A helical minibinder against a Nonomuraea polyketide cyclase family protein

Target, a Nonomuraea protein of the polyketide cyclase / dehydrase and lipid transport family, possibly a single domain: MYAYEHALDTTAPAAAVWARYAAVNDWTAWDTGLLQVDLEGPFEVGTEGTMTPAGQHTVRFRIVELVTNELFTDETVVAGMTLRFIHRLTETETGTRVVHRVEITGPGAEQIGPAVTSDVPEAMAALVKLAEES

Starting binder: MSVEELIRRLVRAEDEEEEEELVEELLRKYYAKLIRALKKGESVDSVLDEVVANVGEVDVDEEERERLIRRLKEELTELASVIRRRPR

Folding the sequences together gives this model.
Amino acid sequence: MYAYEHALDTTAPAAAVWARYAAVNDWTAWDTGLLQVDLEGPFEVGTEGTMTPAGQHTVRFRIVELVTNELFTDETVVAGMTLRFIHRLTETETGTRVVHRVEITGPGAEQIGPAVTSDVPEAMAALVKLAEES
Amino acid sequence: MSVEELIRRLVRAEDEEEEEELVEELLRKYYAKLIRALKKGESVDSVLDEVVANVGEVDVDEEERERLIRRLKEELTELASVIRRRPR
Repeated sequence: MYAYEHALDTTAPAAAVWARYAAVNDWTAWDTGLLQVDLEGPFEVGTEGTMTPAGQHTVRFRIVELVTNELFTDETVVAGMTLRFIHRLTETETGTRVVHRVEITGPGAEQIGPAVTSDVPEAMAALVKLAEES
Repeated sequence: MSVEELIRRLVRAEDEEEEEELVEELLRKYYAKLIRALKKGESVDSVLDEVVANVGEVDVDEEERERLIRRLKEELTELASVIRRRPR
């Protein structure tokens, strides 16, 4: 298994950060490597979606955990590996702690993990900047 | 185990579990090159061309060769997209 986690504190309230997660079509505003993201239903457990990284083919994902204003996880399965992208919000005295975690299981997880997670801190910085501007 | 040996074992596999394990091991042989290409902003086509060349060197039925090439290219293409998809 490969696991990676990064945390940031922001002055934005959790609901403002959550609004950025819930606006799935607008993930491209903070994850600028994506050309499009579409969710094929409501932002709920079990809903599937697609996203297209720049210069790459479209990828499918599924929402597997969701607690409004606190947590959501999406999952992709490829080449015998399961990738879970975990997003957790915790209220602080001055705003919110944002934690993004990636867990990869299956053969090859250790080989691909660093490449999958290399830009997580940069994307999180962009996310909190947008949430603070709300 | 070498790519050539993995391909030979794969085309002789008699059950689905063995086939899946061999495909996964074979795919892993290309991961370093795939990641290197993606980090440079290059197309993954050179990695896919290498798959075609390596499978083409093994003496197997043409229909089986085409099926294996298609599967490996599909899996590596999807993996490339997954590596790039992440919320950064």

The site combined target strands carrying nonpolar residues such as V78, L83 and F85, a helical stretch including I112, A115 and D119, and the surrounding loops. The binder met it with helix 2, helix 4 and a C-terminal tail. All structures and binding outcomes here came from a predictive model, and none was measured in an assay. Mutations refer to the binder, and each variant was compared with its parent, the best design up to that point.

1. T77→I + V82→I was predicted to destabilize the complex. Both positions lay in helix 4. I77 kept the threonine's contact with target H57, while I82 held on to target L83 but exchanged V78 for V59 and T76. The extra methyl group at 82 may have fitted poorly against the strands, although neither mutation was tested alone.

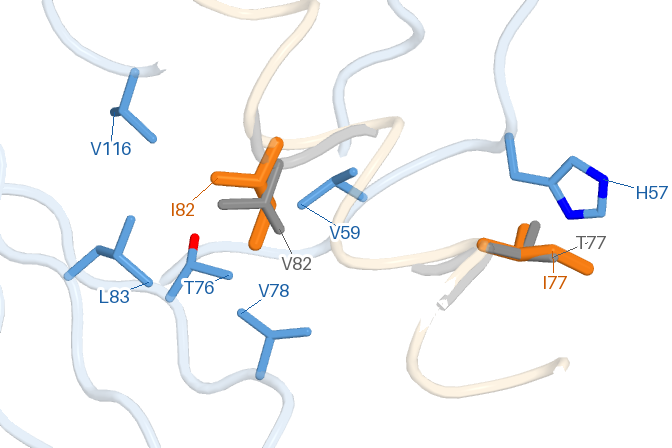
V82→I and T77→I near target H57, V59, T76, V78 and L83, with old side chains in gray, new ones in orange and target residues in blue. Throughout, dashed lines are the polar contacts of just the one model drawn; only those that persist from model to model count as bonds in the text.

2. With R28→A + R88→H, the modelled interface deteriorated. In helix 2, alanine could hardly reach target P107, against which the arginine had rested. In the tail, H88 left target A123, settled among W27, W30, D31 and H87, and hydrogen-bonded to D74. These new contacts may have been outweighed by the truncation at 28.

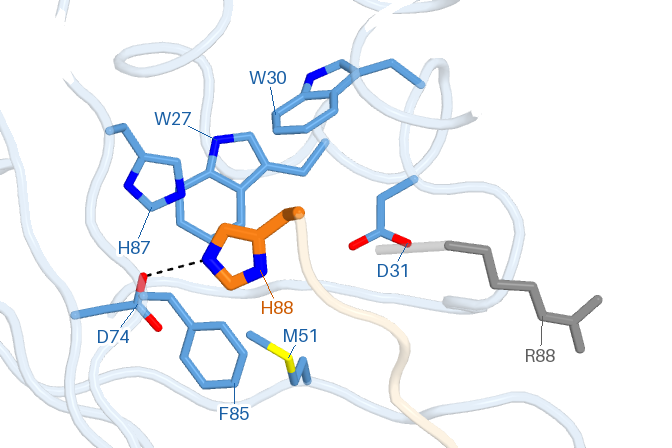
R88→H with target W27, W30, D31, D74 and H87, the old binder superimposed on the new pose.

3. V82→I + R88→H was predicted to bind more weakly. I82 again moved from target V78 toward V59 and T76. This time H88 found no lasting partner, so the arginine's contacts with target D31 and A123 went unreplaced. The histidine's placement evidently depended on the rest of the binder.

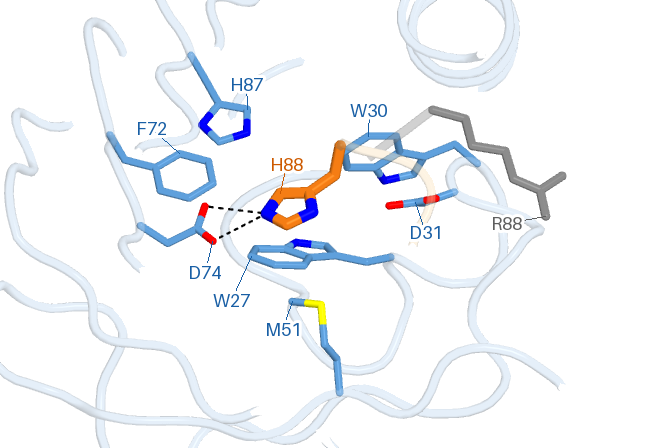
R88→H with target W27, W30, D31 and H87, the old binder superimposed on the new pose.

4. Y31→H + R86→F was predicted to destabilize the complex severely, and the binder could no longer be placed with confidence. In the parent, Y31 of helix 2 had covered target M81, G108, Q111 and I112, while R86 in the tail had formed a salt bridge with target D119. A smaller, more polar ring at 31 plausibly suited that largely nonpolar patch less well, but the two effects could not be separated.

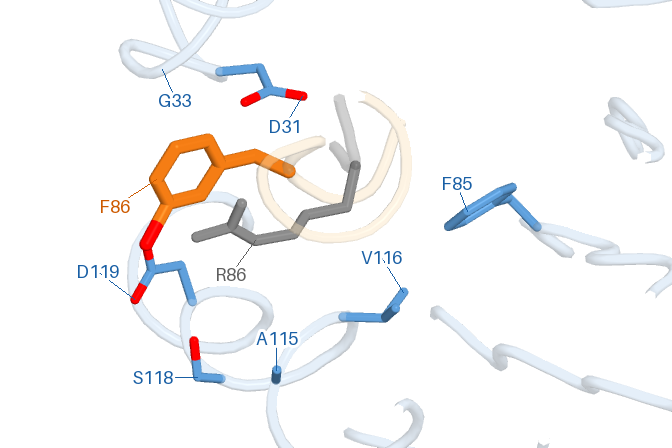
R86→F near target F85, V116, S118 and D119.

5. The modelled interface deteriorated sharply with I35→M + R88→K. In helix 2, methionine kept target I112 but lost A115. K88 traded the contacts with target D31 and A123 for a hydrogen bond from its backbone to H100. Binder L27 and Y31 also lost target A79 and M81, respectively, suggesting that helix 2 had become less well seated.

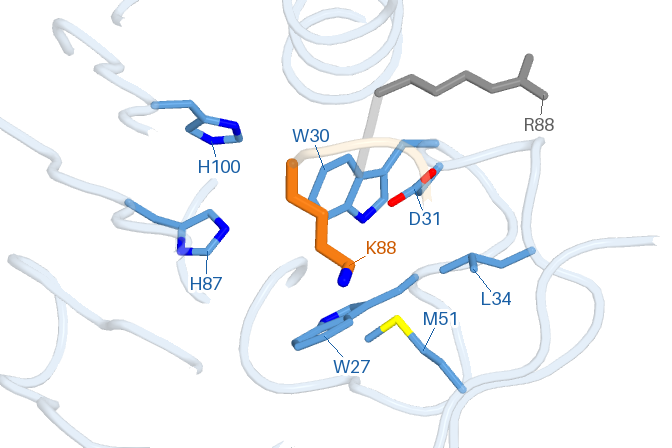
R88→K with target W27, W30, D31 and H100, the old binder superimposed on the new pose.

6. I83→L + R84→Y + R85→M, at the end of helix 4, was predicted to bind more weakly. L83 shifted from target A115 to I112, and Y84 retained target P53 and Q56. M85 stayed against target M51 and reached P53 and V59, but gave up F85 and the salt bridge to D74. Either the altered packing or the lost charge pair could have contributed.

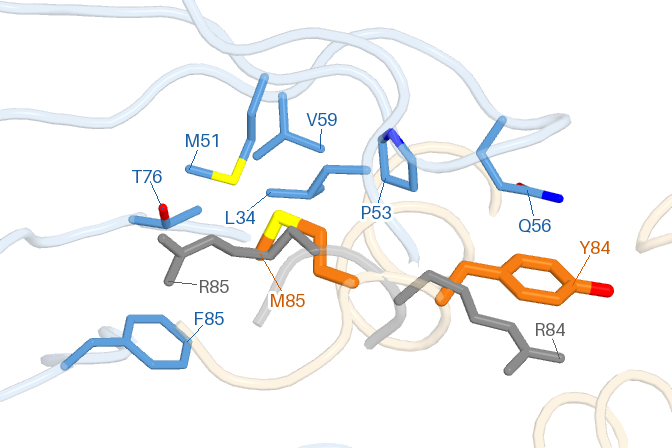
R85→M and R84→Y near target M51, P53, Q56, V59 and F85.

7. For I83→F + R88→H, predicted binding was far weaker, and no reliable binding arrangement emerged. I83 had sat against target A115, where a rigid aromatic ring may have been too bulky. The other H88 variants had kept a defined placement, which cast suspicion on the phenylalanine without proving it responsible.

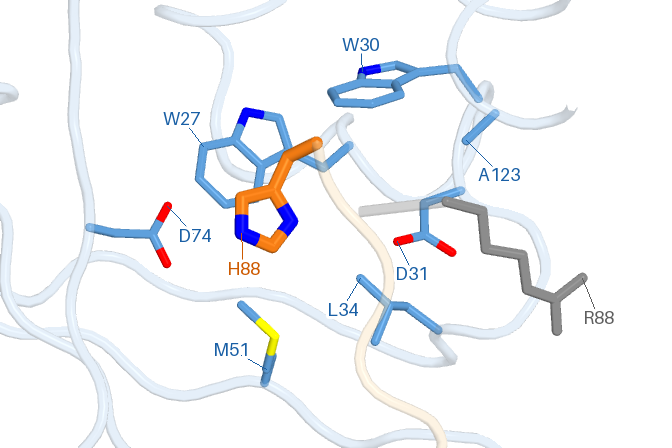
R88→H with target W27, W30, D31 and A123, the variant superimposed on the earlier design's pose.

8. E24→N + P87→G was predicted to stabilize the complex. In helix 2, N24 rested against target P107, which the glutamate had only grazed. In the tail, proline's contact with target F85 gave way to hydrogen bonds from the G87 backbone to the target's V116 backbone and S118. Glycine has the amide hydrogen and flexibility that proline lacks, which probably let the tail rearrange. Binder S81 also gained target V59. Both mutations were carried forward in the new parent.

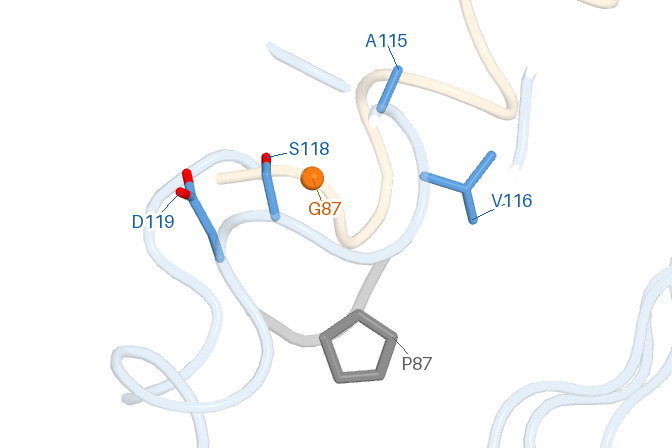
P87→G beside target A115, V116, S118 and D119, the old binder superimposed on the new pose.

9. V44→L + T77→V left predicted binding essentially unchanged. V44, in helix 3, had only skimmed target Q56, and leucine made no persistent contact. Valine, similar in shape to threonine, preserved the contact with target H57, suggesting that the hydroxyl at 77 was dispensable. The parent was retained.

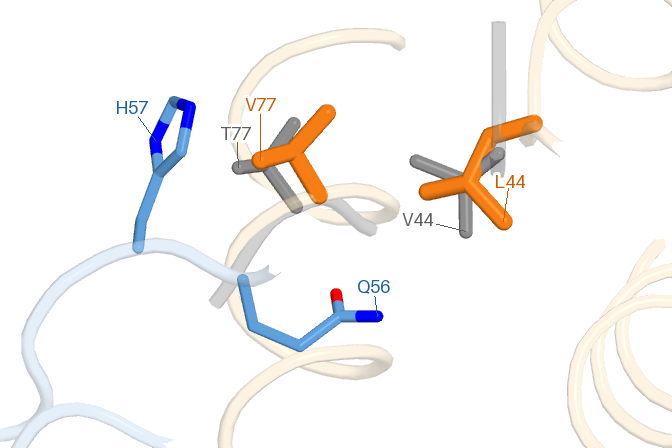
T77→V and V44→L near target Q56 and H57.

10. R28→W + T77→L was predicted to bind much more weakly. Tryptophan added target M81 and G108 to the P107 contact, and L77 still met target H57. However, binder N24, I35 and L79 lost target P107, A115 and I112, respectively. The large ring may have displaced the helices, at a cost that a new salt bridge between binder E78 and target R60 did not repay.

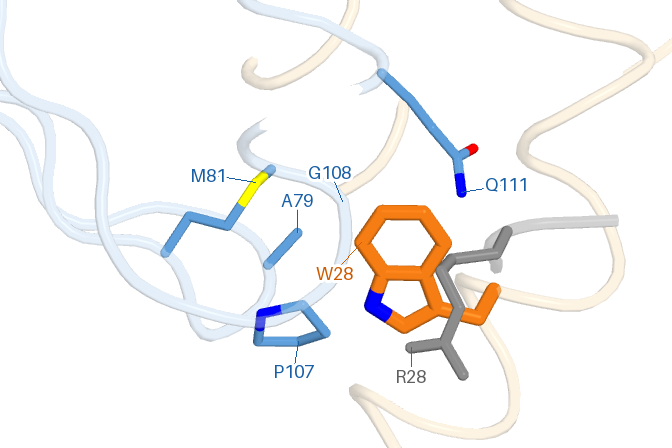
R28→W near target M81, P107 and G108.

11. Under E78→I + A80→E + R85→H, all in helix 4, the modelled interface deteriorated markedly. I78 kept target V78, and E80 reached target Q56. H85 exchanged target M51, F85 and the D74 salt bridge for L34, P53 and a hydrogen bond to D31. Binder N24, I35 and L79 lost the same partners as in the previous variant, pointing to a wider shift in the fit.

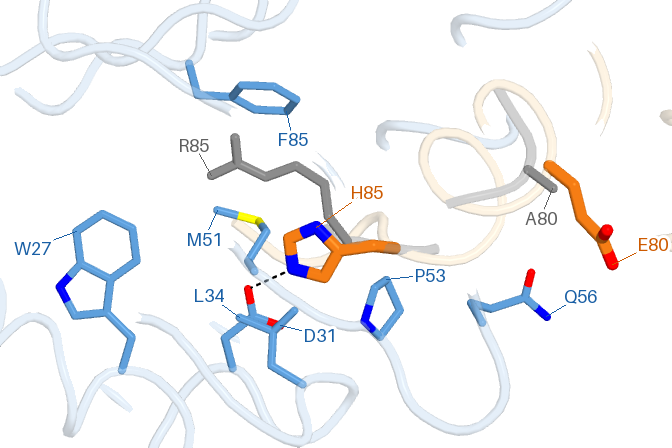
R85→H and A80→E near target D31, L34, P53 and Q56.

12. R28→Y + L38→F + E75→D was predicted to destabilize the complex greatly. In helix 2, Y28 spread over target P107 and G108 and hydrogen-bonded to Q111, while F38 reached target A115, which binder I35 lost. In helix 4, the shorter D75 no longer made the glutamate's hydrogen bond to the backbone of target A79. Binder N24 and L79 again lost contacts, so the added aromatics may have disrupted existing packing.

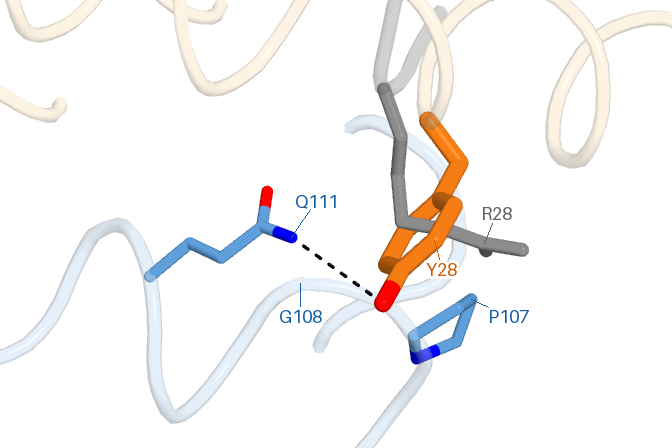
R28→Y near target P107, G108 and Q111.

13. Predicted binding weakened with V44→Q + A80→Y + R84→Y. Q44 remained marginal to the interface. Both tyrosines in helix 4 leaned on target Q56, but position 84 lost target P53. Across the site, binder Y31 and I35 lost target I112 and A115, respectively. Extra bulk near the target's Q56 loop may have tilted the binder.

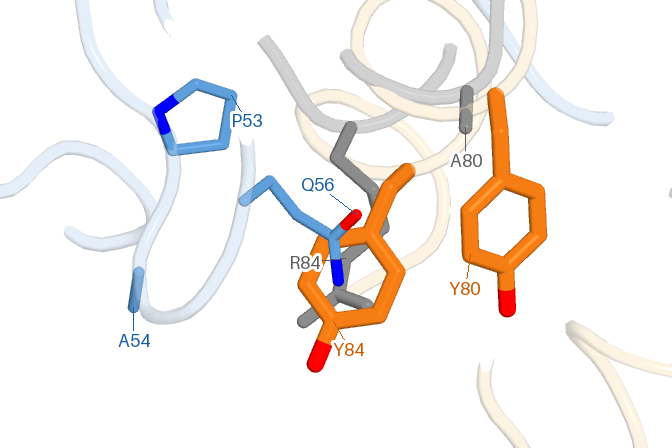
R84→Y and A80→Y near target P53, A54 and Q56.

14. E75→D + R86→L was predicted to destabilize the complex. Aspartate again failed to bond to the backbone of target A79, consistent with its shorter reach. In this parent, R86 had lain against target F85 and hydrogen-bonded to H87. Leucine, whose side chain cannot form such a bond, turned to target G33 and D119 instead. Binder N24 and L79 also lost packing.

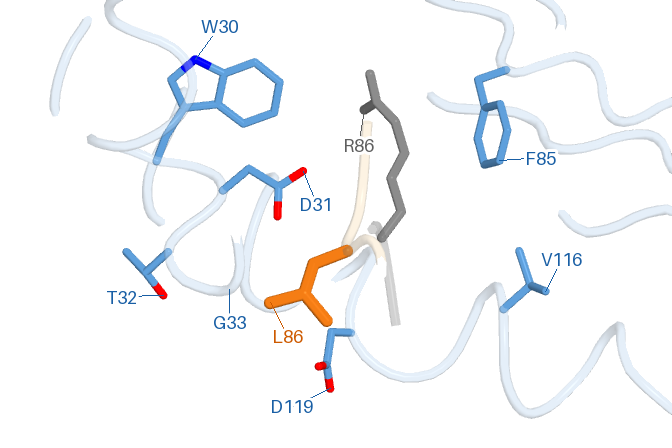
R86→L near target G33, F85, V116 and D119.

15. V44→Q + A80→L + G87→Y was predicted to bind far more weakly. Neither Q44 nor L80 made an appreciable contact. Y87 lost the glycine's backbone hydrogen bonds to target V116 and S118 and gained nothing stable, and binder S81 and R84 lost target V59 and P53, respectively. The tail may have needed a conformation readily available only to glycine.

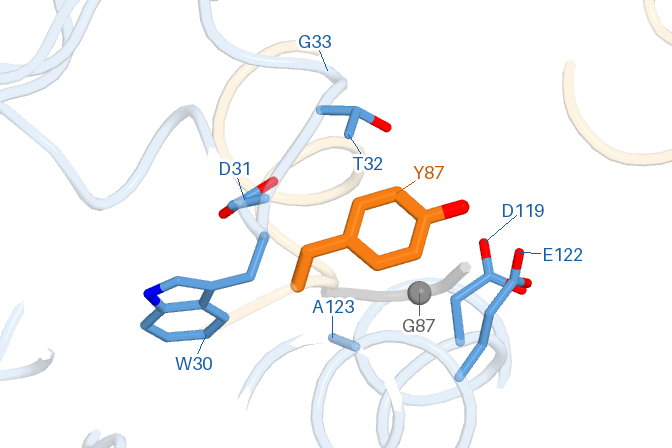
G87→Y with target D31, G33, D119 and A123, the old binder superimposed on the new pose.

16. With E78→L + R88→H, the modelled interface improved. L78 only brushed target T58 and V78, so its contacts explained little. R88 had been lying by target G33 and D119, whereas H88 nestled among target W27, W30 and H87 and hydrogen-bonded to D31 and D74. A compact ring with polar nitrogens suits such an aromatic, acidic pocket. Earlier H88 variants had all carried P87, so G87 may have helped, though their other mutations differed too. This variant became the parent.

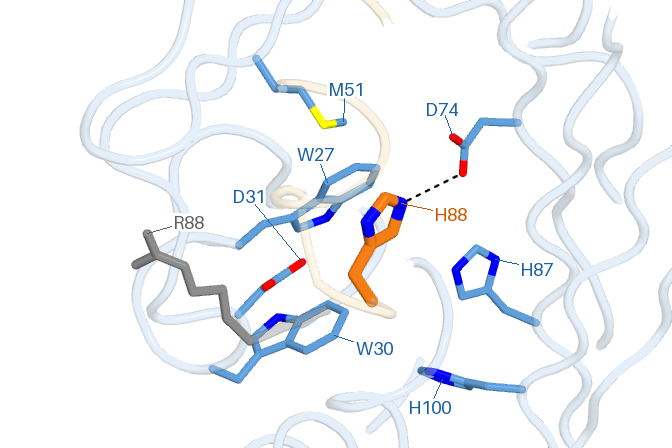
R88→H with target W27, W30, D31, D74 and H87, the old binder superimposed on the new pose.

17. I35→V + R71→Y + R84→V was predicted to bind more weakly. The shorter V35 kept target A115 but lost I112. Position 71, in helix 4, had no stable contact with either side chain, and V84 retained target P53 and Q56. Thinner packing at 35 was a plausible cause, and binder S81 also lost target V59.

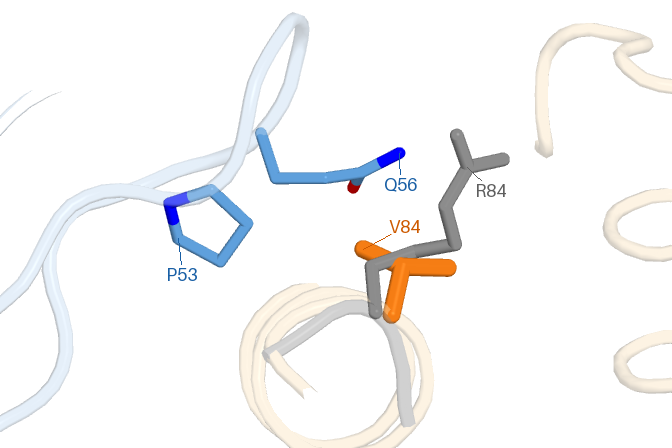
R84→V beside target P53 and Q56.

18. R8→L + R85→G + R86→G was predicted to stabilize the complex. Position 8, in helix 1, stayed clear of the target. The glycines made only glancing contacts, giving up the salt bridges from R85 to target D74 and from R86 to target D119, while binder I83 gained target V116. The contacts alone did not account for the gain. One possibility is that a slim, flexible linker let helix 4 and H88 settle independently, with H88 already supplying a partner for target D74. All three mutations were kept.

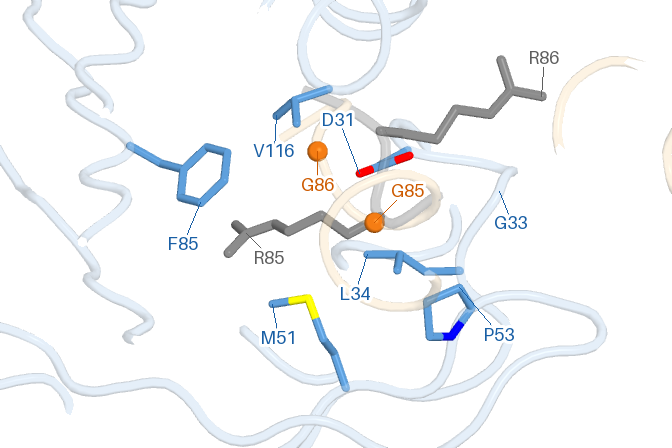
R85→G and R86→G near target D31, L34, M51, P53, F85 and V116.

The last variant was the best overall. It carried R8→L + E24→N + E78→L + R85→G + R86→G + P87→G + R88→H, had a confidently modelled interface, and was predicted to bind far more tightly than the starting design.

Final binder: MSVEELILRLVRAEDEEEEEELVNELLRKYYAKLIRALKKGESVDSVLDEVVANVGEVDVDEEERERLIRRLKEELTLLASVIRGGGH

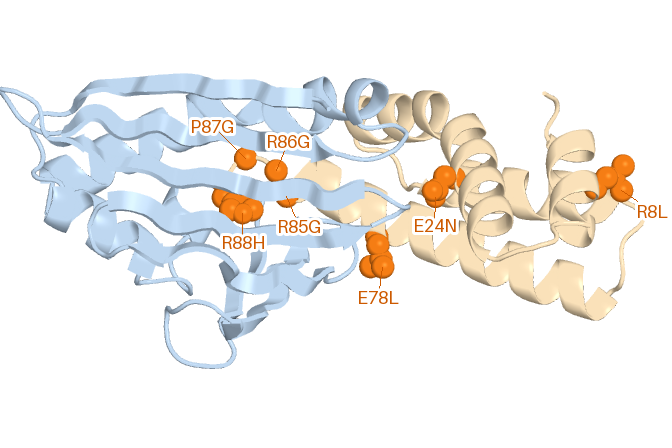
The whole final complex, with the target in pale blue, the binder in pale orange and side chains that differ from the start as orange spheres.

Because mutations always came in groups, the preferences at single positions remain inferences. The predictions favored a closely fitted nonpolar core. Binder Y31 and I35 covered the target patch formed by M81, I112 and A115, while binder L79, V82 and I83 lay against target V78, L83, I112 and V116. Tyrosine at 31 and medium-sized aliphatic residues at the others suited this surface, and even conservative replacements at 35, 82 and 83 appeared only in variants predicted to bind more weakly.

Around that core, the predictions favored binder N24 and R28 against target P107, a glutamate at 75 long enough to reach the backbone of target A79, and threonine or valine at 77 beside target H57. Binder S81 and R84 held the edge formed by target P53, Q56 and H57. In the tail, they favored glycines at 85 to 87 leading to a histidine at 88, placed among target W27, W30, D31 and D74.

The changes to avoid, on these predictions, were aromatics at binder positions 28 and 83, larger residues at 80, aspartate at 75 and bulky hydrophobic residues at 86 or 87. Added contacts repeatedly coincided with lost packing elsewhere, and the modelled complex did best with the helical core preserved and the terminal histidine on a flexible tether.